The target is a transcriptional repressor from Opitutae, or possibly one domain of it. The site is an exposed β-strand, the proline-rich loop that leads into it, and a second loop nearby.

Target sequence: MQRHTRQGTAIREIVQQSERPLTASEIHRRAIGKLPNLGLATTYRHLRKLESEDRLVGVDYPGQPTRYEWADGEQKIHFGCRSCEKLFAVEEGDDFKEPKPPKLPHGYQVNGGEWILYGTCPACSSSQSSVTPSNS

Starting binder, a 63-residue minibinder: SDKYKNLRDVVTLRKLKSGKVNMKMRVERLVPPYFSQTIYVSGVEEKDKEDVFEAFVDSFLAQ

Predicted structure:
């Protein structure tokens, strides 16, 4: 149906253009700006379809909802904040080594992947560094 | 000793029409430094699944 085609296109574009992996709820929230009647269950259905077509990959964050990013064949590095539980994209620089992709037997190739480093993001670090409650 | 002692793994298989599987595999360190790796491998033959998984785990542990 034309409605499902418009829904799939909107969802695909949101994932393609995102600077970080997004949960289904985050994707839905962005999509209802264009398609106000789109349901969360329908959003999941489109995401599963795209995943079954190998067009996106799920990034597993332990104890958290799966996050989705576009499949481009590269290993990616993300940073998971243990305080706020957001994932952030890590920019490559002198301080970060890109992990080596695994060498697989029988000629198989890694189709995509994710490295997640865990720590405390700058916003949460600033909150932790704030002055604790004072009697003054 | 047991190479799985200090890690957690999750493997998700999605069967394709061809009878092959797409594998999504995650491993995570349970001791510092804390990190996890997920890889996605398409079109794996059923007979090759364990070989692919073990190669992934070995690569992860060698990091």
């Amino acid at each position: 149906m034309q409605r499902h085609t418009r829904q799939g296109t909107a969802i695909r574009e949101i994932v393609q253009q995102s600077e970080r992996p997004l949960t289904a709820s985050e994707i839905h929230r962005r999509a209802i700006g264009k398609l106000p009647n789109l349901g969360l269950a329908t959003t999941y259905r489109h995401l599963r379809k795209l995943e079954s077509e190998d067009r996106l990959v799920g990034v597993d964050y332990p104890g958290q909802p799966t996050r989705y990013e576009w499949a481009d064949g590269e290993q990616k590095i993300h940073f998971g904040c243990r305080s706020c539980e957001k994932l952030f994209a890590v920019e490559e620089g002198d301080d970060f080594k890109e992990p080596k992709p695994p060498k697989l037997p029988h000629g198989y190739q890694v189709n995509g992947g994710e490295w997640i480093l865990y720590g405390t993001c700058p916003a949460c670090s600033s909150s932790q560094s704030s002055v604790t409650p004072s009697n003054s | 000793s047991d190479k799985y002692k200090n890690l957690r793994d999750v493997v998700t298989l999605r069967k394709l029409k061809s009878g092959k599987v797409n594998m999504k595999m995650r491993v995570e360190r349970l001791v510092p430094p804390y990190f996890s790796q997920t890889i996605y491998v398409s079109g794996v033959e059923e007979k090759d699944k364990e070989d692919v998984f073990e190669a992934f785990v070995d690569s992860f542990l060698a990091q």

The binder's third strand pairs with target residues N111 to I116, its helix lies along the loop from P102 to Y108, and its second strand faces target D60 and P62. All structures and binding effects here come from computation, not experiment. Every mutation is in the binder, and each mutant is compared with the incumbent, the best design so far.

## Mutant 1: Q37Y

Q37, on the binder's third strand, rests against target W115. What does Q37Y do?

Prediction: It is expected to enhance affinity, and becomes the incumbent. Y37 keeps W115 and adds target P99, which binder Q63 now touches too. An aromatic ring probably suits these nonpolar rings better than an amide does.

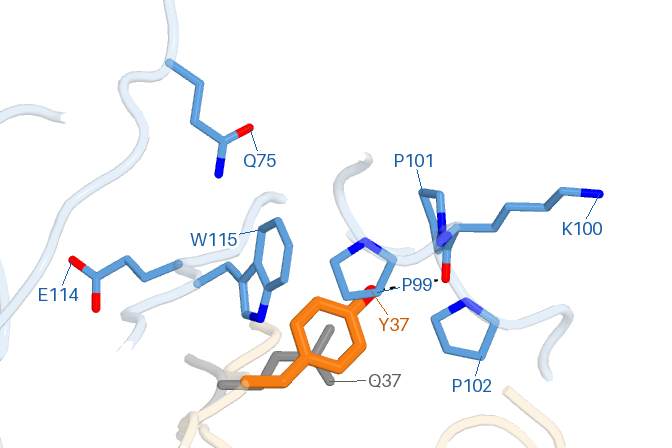
Q37Y near target P99 and W115, with the old side chain in gray, the new in orange and target residues in blue. Here and below, any dashes link polar atoms that lie close in one sampled model; only those that persist from model to model count as bonds in the text.

## Mutant 2: D48N

In the binder's helix, D48 touches target H106 and Y108 and hydrogen-bonds to Y108. Does removing its charge with D48N matter?

Prediction: Binding is essentially unchanged, and D48 stays. Asparagine makes the same contacts, so the charge appears dispensable.

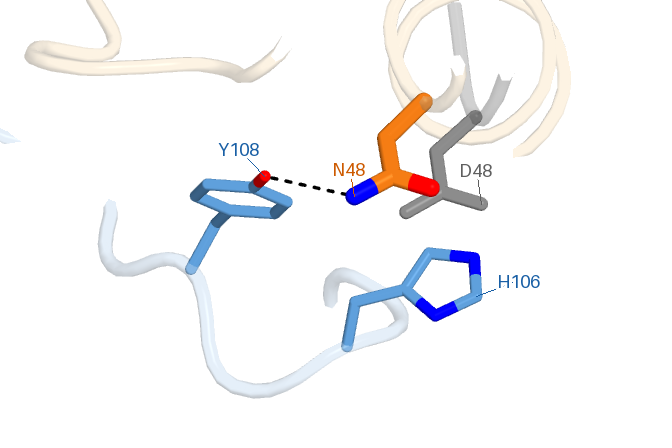
D48N beside target H106 and Y108.

## Mutant 3: K24L

K24, on the second strand, forms a salt bridge with target D60. How does K24L fare?

Prediction: The mutation should impair binding. Leucine finds no steady partner, and contacts gained elsewhere apparently cannot replace the charge pair.

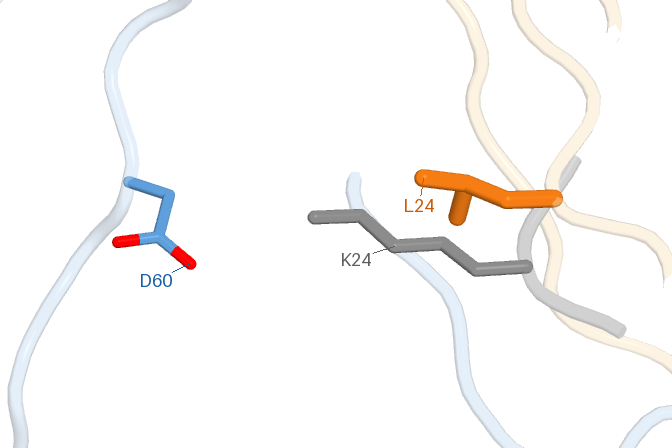
K24L and target D60.

## Mutant 4: S36D

S36, on the third strand, hydrogen-bonds to the backbone of target I116 and to Y118. What follows from S36D?

Prediction: A loss is predicted. Aspartate keeps both bonds and packs against Y118, but binder Y40 loses a hydrogen bond to target E114. The local contacts do not explain the result; partly burying a charge may be costly.

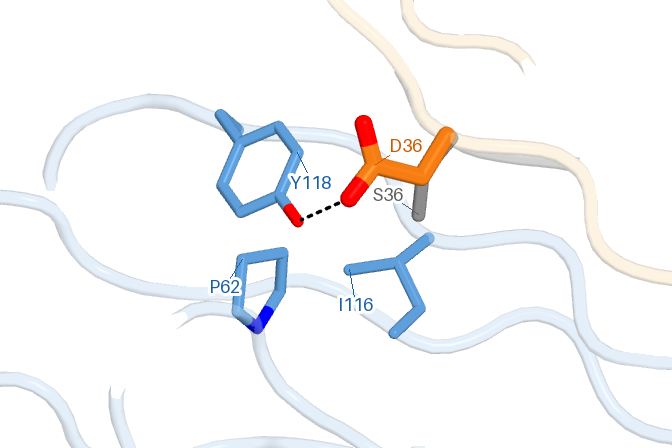
S36D with target P62, I116 and Y118.

## Mutant 5: Y37L and T38R

Y37 lies against target P99 and W115, while T38 pairs with the backbone of target E114. What if Y37L and T38R come together?

Prediction: Expected affinity falls sharply. R38 gains a salt bridge to E114, but L37 no longer reaches P99, and binder Y40 loses its bond to E114. Either mutation could be responsible, and the new salt bridge does not rescue the pair.

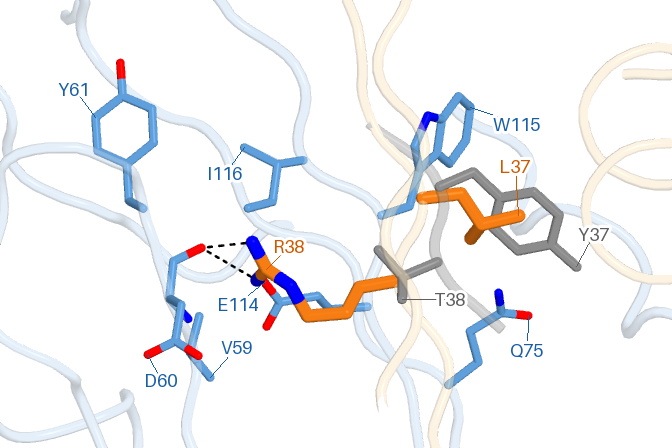
Y37L and T38R near target D60, E114 and W115.

## Mutant 6: E45V

E45, in the loop between the third strand and the helix, makes a backbone hydrogen bond to target Y108. How is E45V received?

Prediction: The predicted loss is large, and the mutant has no reliable placement on the target. A β-branched valine may disfavor the shape this loop needs, though no contacts are available to confirm that.

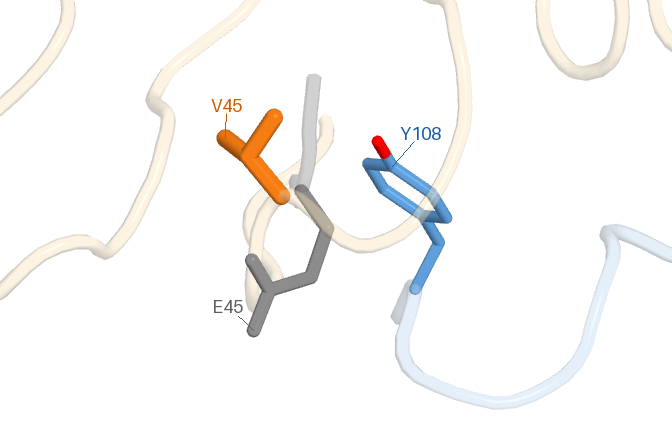
E45V beside target Y108.

## Mutant 7: S36A

S36 bonds to target I116 through its backbone and also to target Y118. What does trimming it with S36A do?

Prediction: This is expected to reduce affinity. Alanine keeps the backbone pairing but loses the Y118 bond, suggesting that the hydroxyl is useful. Since aspartate keeps that bond and also falls short, the site may prefer a small, neutral, polar group.

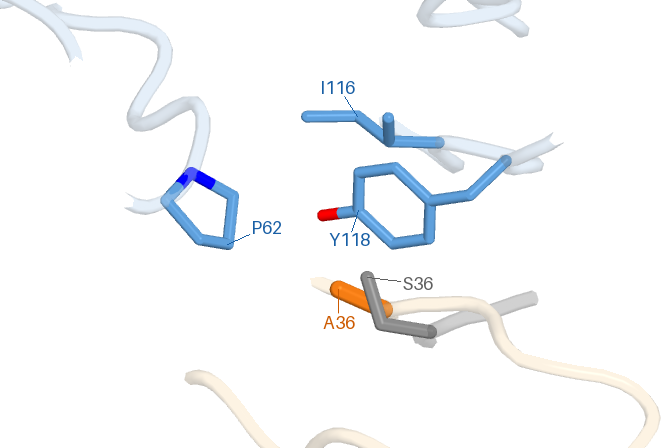
S36A near target I116 and Y118.

## Mutant 8: Y37P and D48H

Y37 contacts target P99 and W115, and D48 contacts target H106 and Y108. What happens with Y37P plus D48H?

Prediction: Modelled binding is greatly impaired. H48 preserves the old contacts, whereas P37 loses P99. Proline fits poorly in a strand and is the likelier cause, but neither mutation is tested alone.

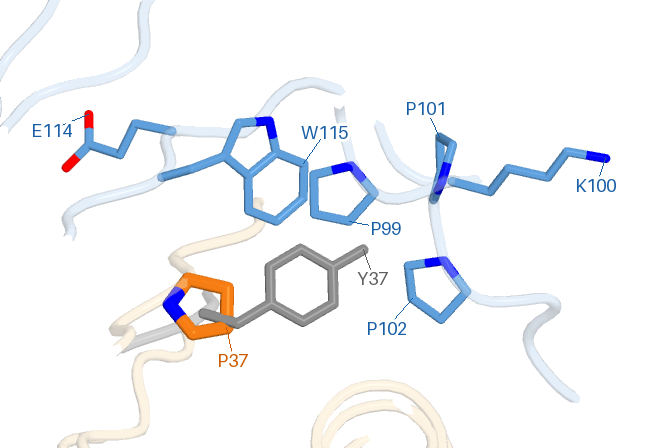
Y37P among target P99, P102 and W115.

## Mutant 9: V10E and Q63M

V10, on the first strand, has no lasting target contact, and the terminal Q63 touches target P99. How do V10E and Q63M compare?

Prediction: The pair brings a predicted gain and is carried forward. M63 reaches both P99 and target W115, while E10 stays off the target. Binder Y37 adds target P102, and binder E28 forms a salt bridge with target R82. Methionine plausibly extends the nonpolar cluster, although V10E may contribute indirectly.

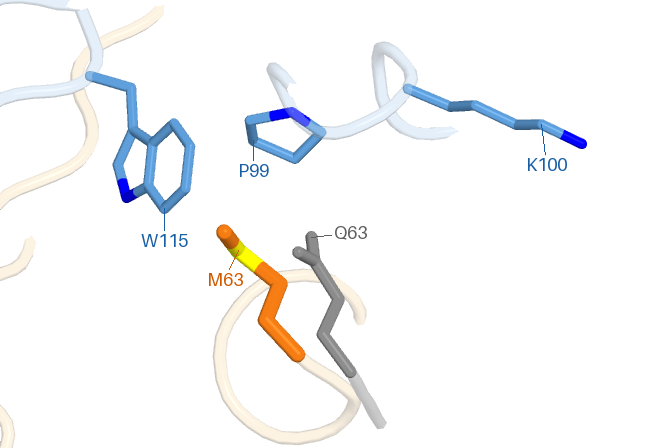
Q63M with target P99, K100 and W115.

## Mutant 10: R26L and T38I

R26, on the second strand, leans on target P62, and T38 pairs with target E114. What comes of R26L with T38I?

Prediction: Affinity is expected to drop. Both new side chains touch P62, but binder Y37 loses target P102, and binder S42 loses its backbone bond to target N111. The added bulk may shift the paired strand; the two effects cannot be separated.

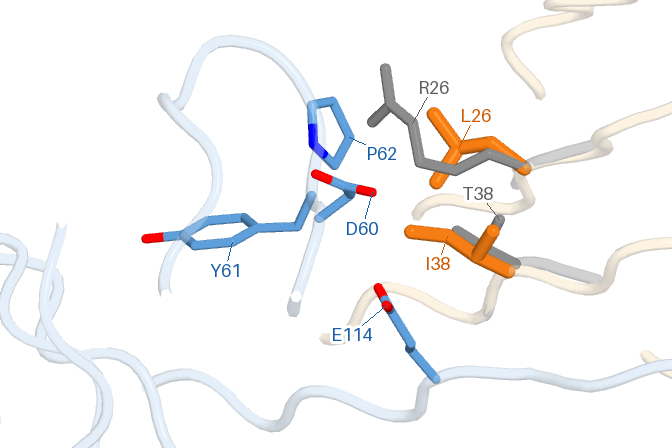
R26L and T38I around target P62 and E114.

## Mutant 11: K24E and R26Q

K24 pairs with target D60, and R26 rests on target P62. What do K24E and R26Q do together?

Prediction: They are predicted to impair binding. The salt bridge disappears, and Q26 only grazes P62. An acid facing D60 is a likely liability, consistent with K24L, though glutamine may share the blame.

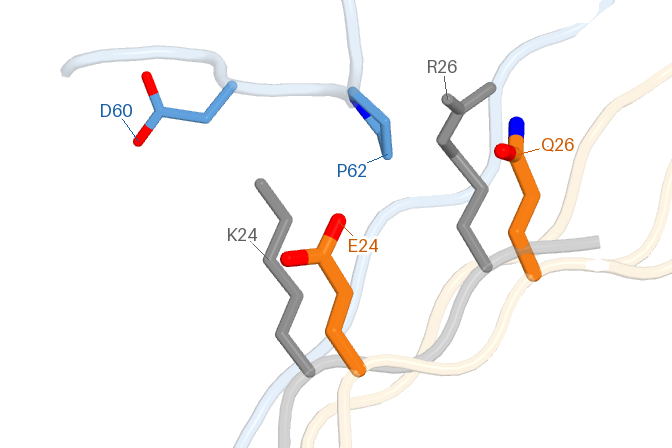
K24E and R26Q opposite target D60 and P62.

## Mutant 12: S42N and D48N

S42, late in the third strand, hydrogen-bonds to target N111 through both backbone and side chain. D48 touches target H106 and Y108. What is the effect of S42N with D48N?

Prediction: A large loss is computed, with no trustworthy bound structure. D48N alone makes little difference in an earlier background, so suspicion falls on S42N, which may be too large for the space beside N111.

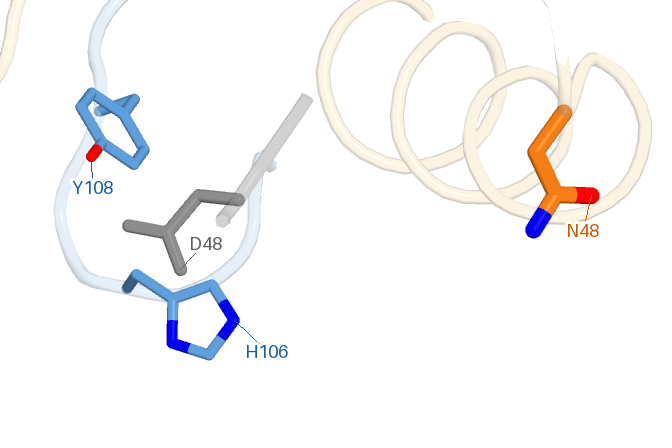
D48N near target H106 and Y108, with the mutant laid onto the earlier design's pose.

## Mutant 13: S36L and V44I

S36 bonds to target I116 and Y118, while V44, on the same strand, packs against target Y108. What about enlarging both with S36L and V44I?

Prediction: The pair is expected to reduce affinity severely. I44 still touches Y108. L36 packs against I116 and Y118 but loses the hydrogen bond to Y118, and binder Y37, Y40 and D51 each shed a contact. Given the other results at position 36, leucine is the likelier cause.

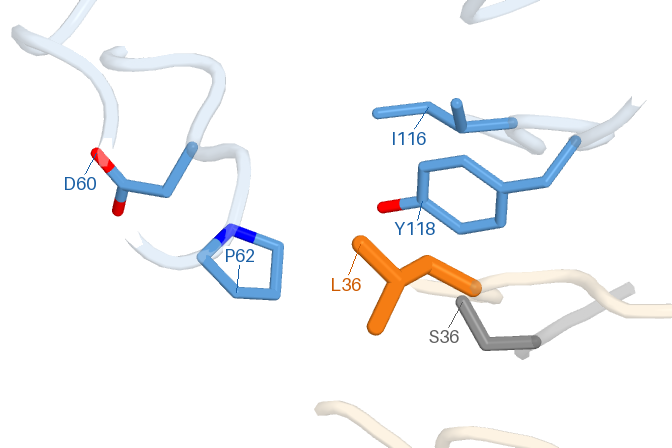
S36L near target P62, I116 and Y118.

## Mutant 14: R26M

R26 lies against target P62. Does R26M change anything?

Prediction: It is predicted to improve binding, and becomes the incumbent. M26 touches the same proline, so no new partner explains the gain. A flexible, nonpolar chain may suit that ring better than a charged one. Leucine is nonpolar too, but its result is entangled with T38I.

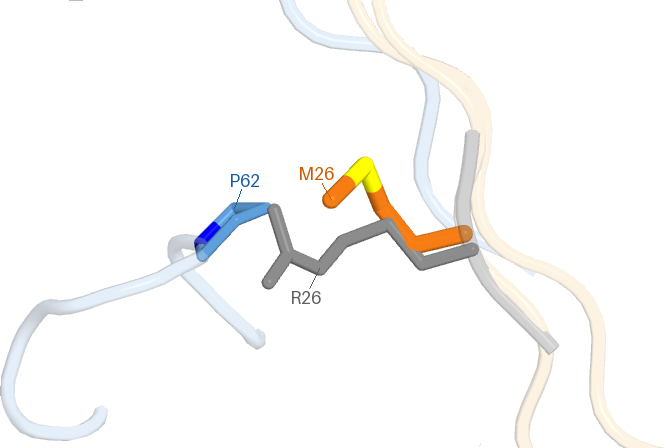
R26M against target P62.

## Mutant 15: V44I

V44 packs against target Y108. What does V44I do by itself?

Prediction: Expected affinity is about level, so V44 remains. Isoleucine keeps the Y108 contact, while binder V41 loses its own and binder Y40 gains a bond to target D60. This tolerance points further toward S36L as the problem in mutant 13.

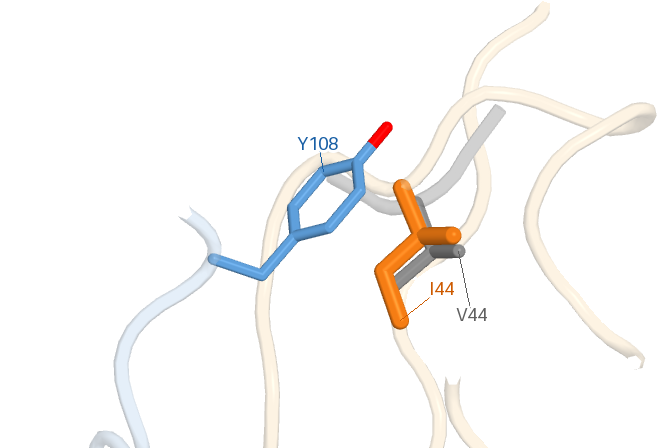
V44I beside target Y108.

## Mutant 16: Y40R

Y40, on the third strand, pairs with the backbone of target N111 and G112, covers G112 through E114, and hydrogen-bonds to E114. How does Y40R fare?

Prediction: The result is a large predicted loss. Arginine keeps the backbone pairing and forms a salt bridge with E114, but no longer packs on G113 or E114, and binder S42 loses its backbone bond to N111. Glycines leave a flat surface that a ring probably covers better.

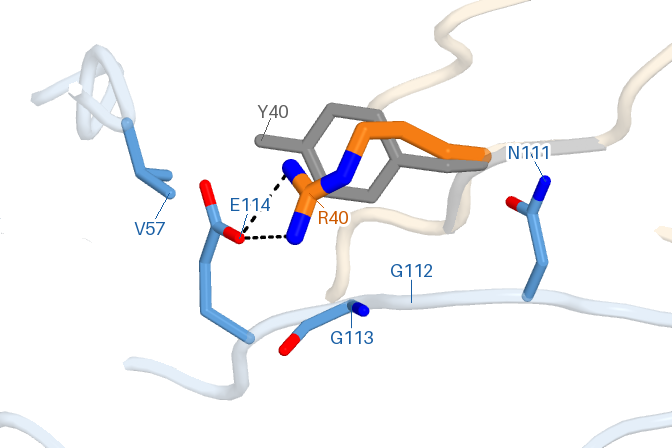
Y40R over target N111 to E114, with the old binder laid onto the new pose.

## Mutant 17: F35R and S36P

F35, on the third strand, packs against target W115 and L117, and S36 bonds to target I116 and Y118. What follows from F35R with S36P?

Prediction: Binding is predicted to suffer heavily, and no dependable complex emerges. Arginine brings charge to a nonpolar patch, and proline lacks the backbone NH used in strand pairing. Either could be enough.

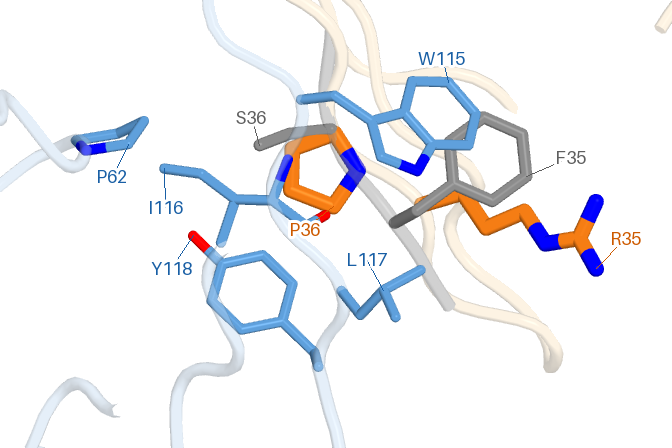
F35R and S36P along target W115 to Y118.

## Mutant 18: D9I and K24R

D9, on the first strand, makes no steady target contact, and K24 forms the salt bridge to target D60. What do D9I and K24R bring?

Prediction: Together they are expected to enhance affinity, and both are kept. R24 retains the bridge, binder Y40 now packs against and hydrogen-bonds to D60, and binder Y37 adds target E114. Arginine may organize the region around D60, while I9, still off the target, may stabilize the binder's strand. Neither can be credited alone.

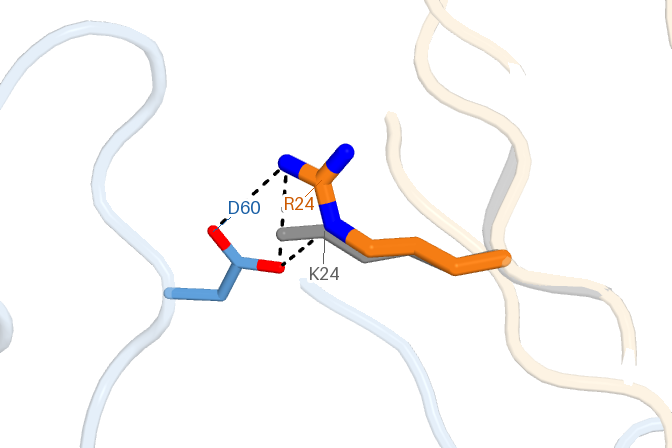
K24R facing target D60.

## What the target wants

Mutant 18 is the best design overall, carrying D9I, V10E, K24R, R26M, Q37Y and Q63M. Its modelled interface is confident, and its predicted binding is far better than the starting binder's.

Final sequence: SDKYKNLRIEVTLRKLKSGKVNMRMMVERLVPPYFSYTIYVSGVEEKDKEDVFEAFVDSFLAM

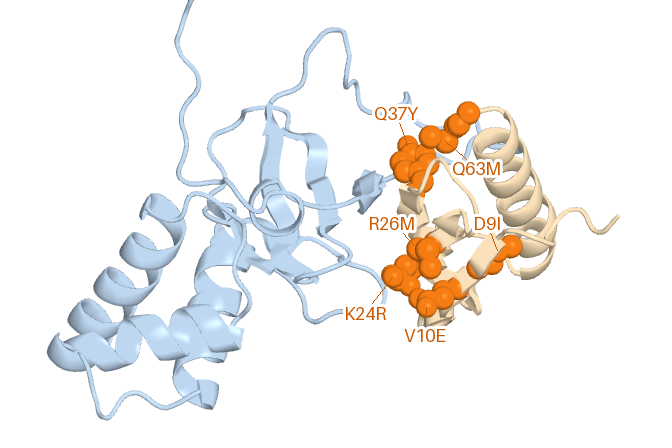
The final complex, with the target in pale blue, the binder in pale orange and side chains that differ from the start as orange spheres.

The predictions favor a binder strand paired with the target's edge strand through positions 36, 38, 40 and 42. Along it, they favor aromatic rings at 37, against target P99, P102 and W115, and at 40, over the target's glycines. Serines at 36 and 42 suit target Y118 and N111. Binder F35 and M63 appear to complete the nonpolar patch around target W115, though their separate contributions are unresolved.

On the binder's second strand, the preference is for a positive charge at 24, facing target D60, and methionine at 26, against target P62. Binder I39, V41, V52 and A55 cover the target's long loop but are untested. Position 44 tolerates valine or isoleucine, and 48 aspartate or asparagine.

The predictions argue against proline in the pairing strand, enlarging its serines, valine at 45, removing the positive charge at 24, and giving up aromatic packing for a salt bridge to target E114.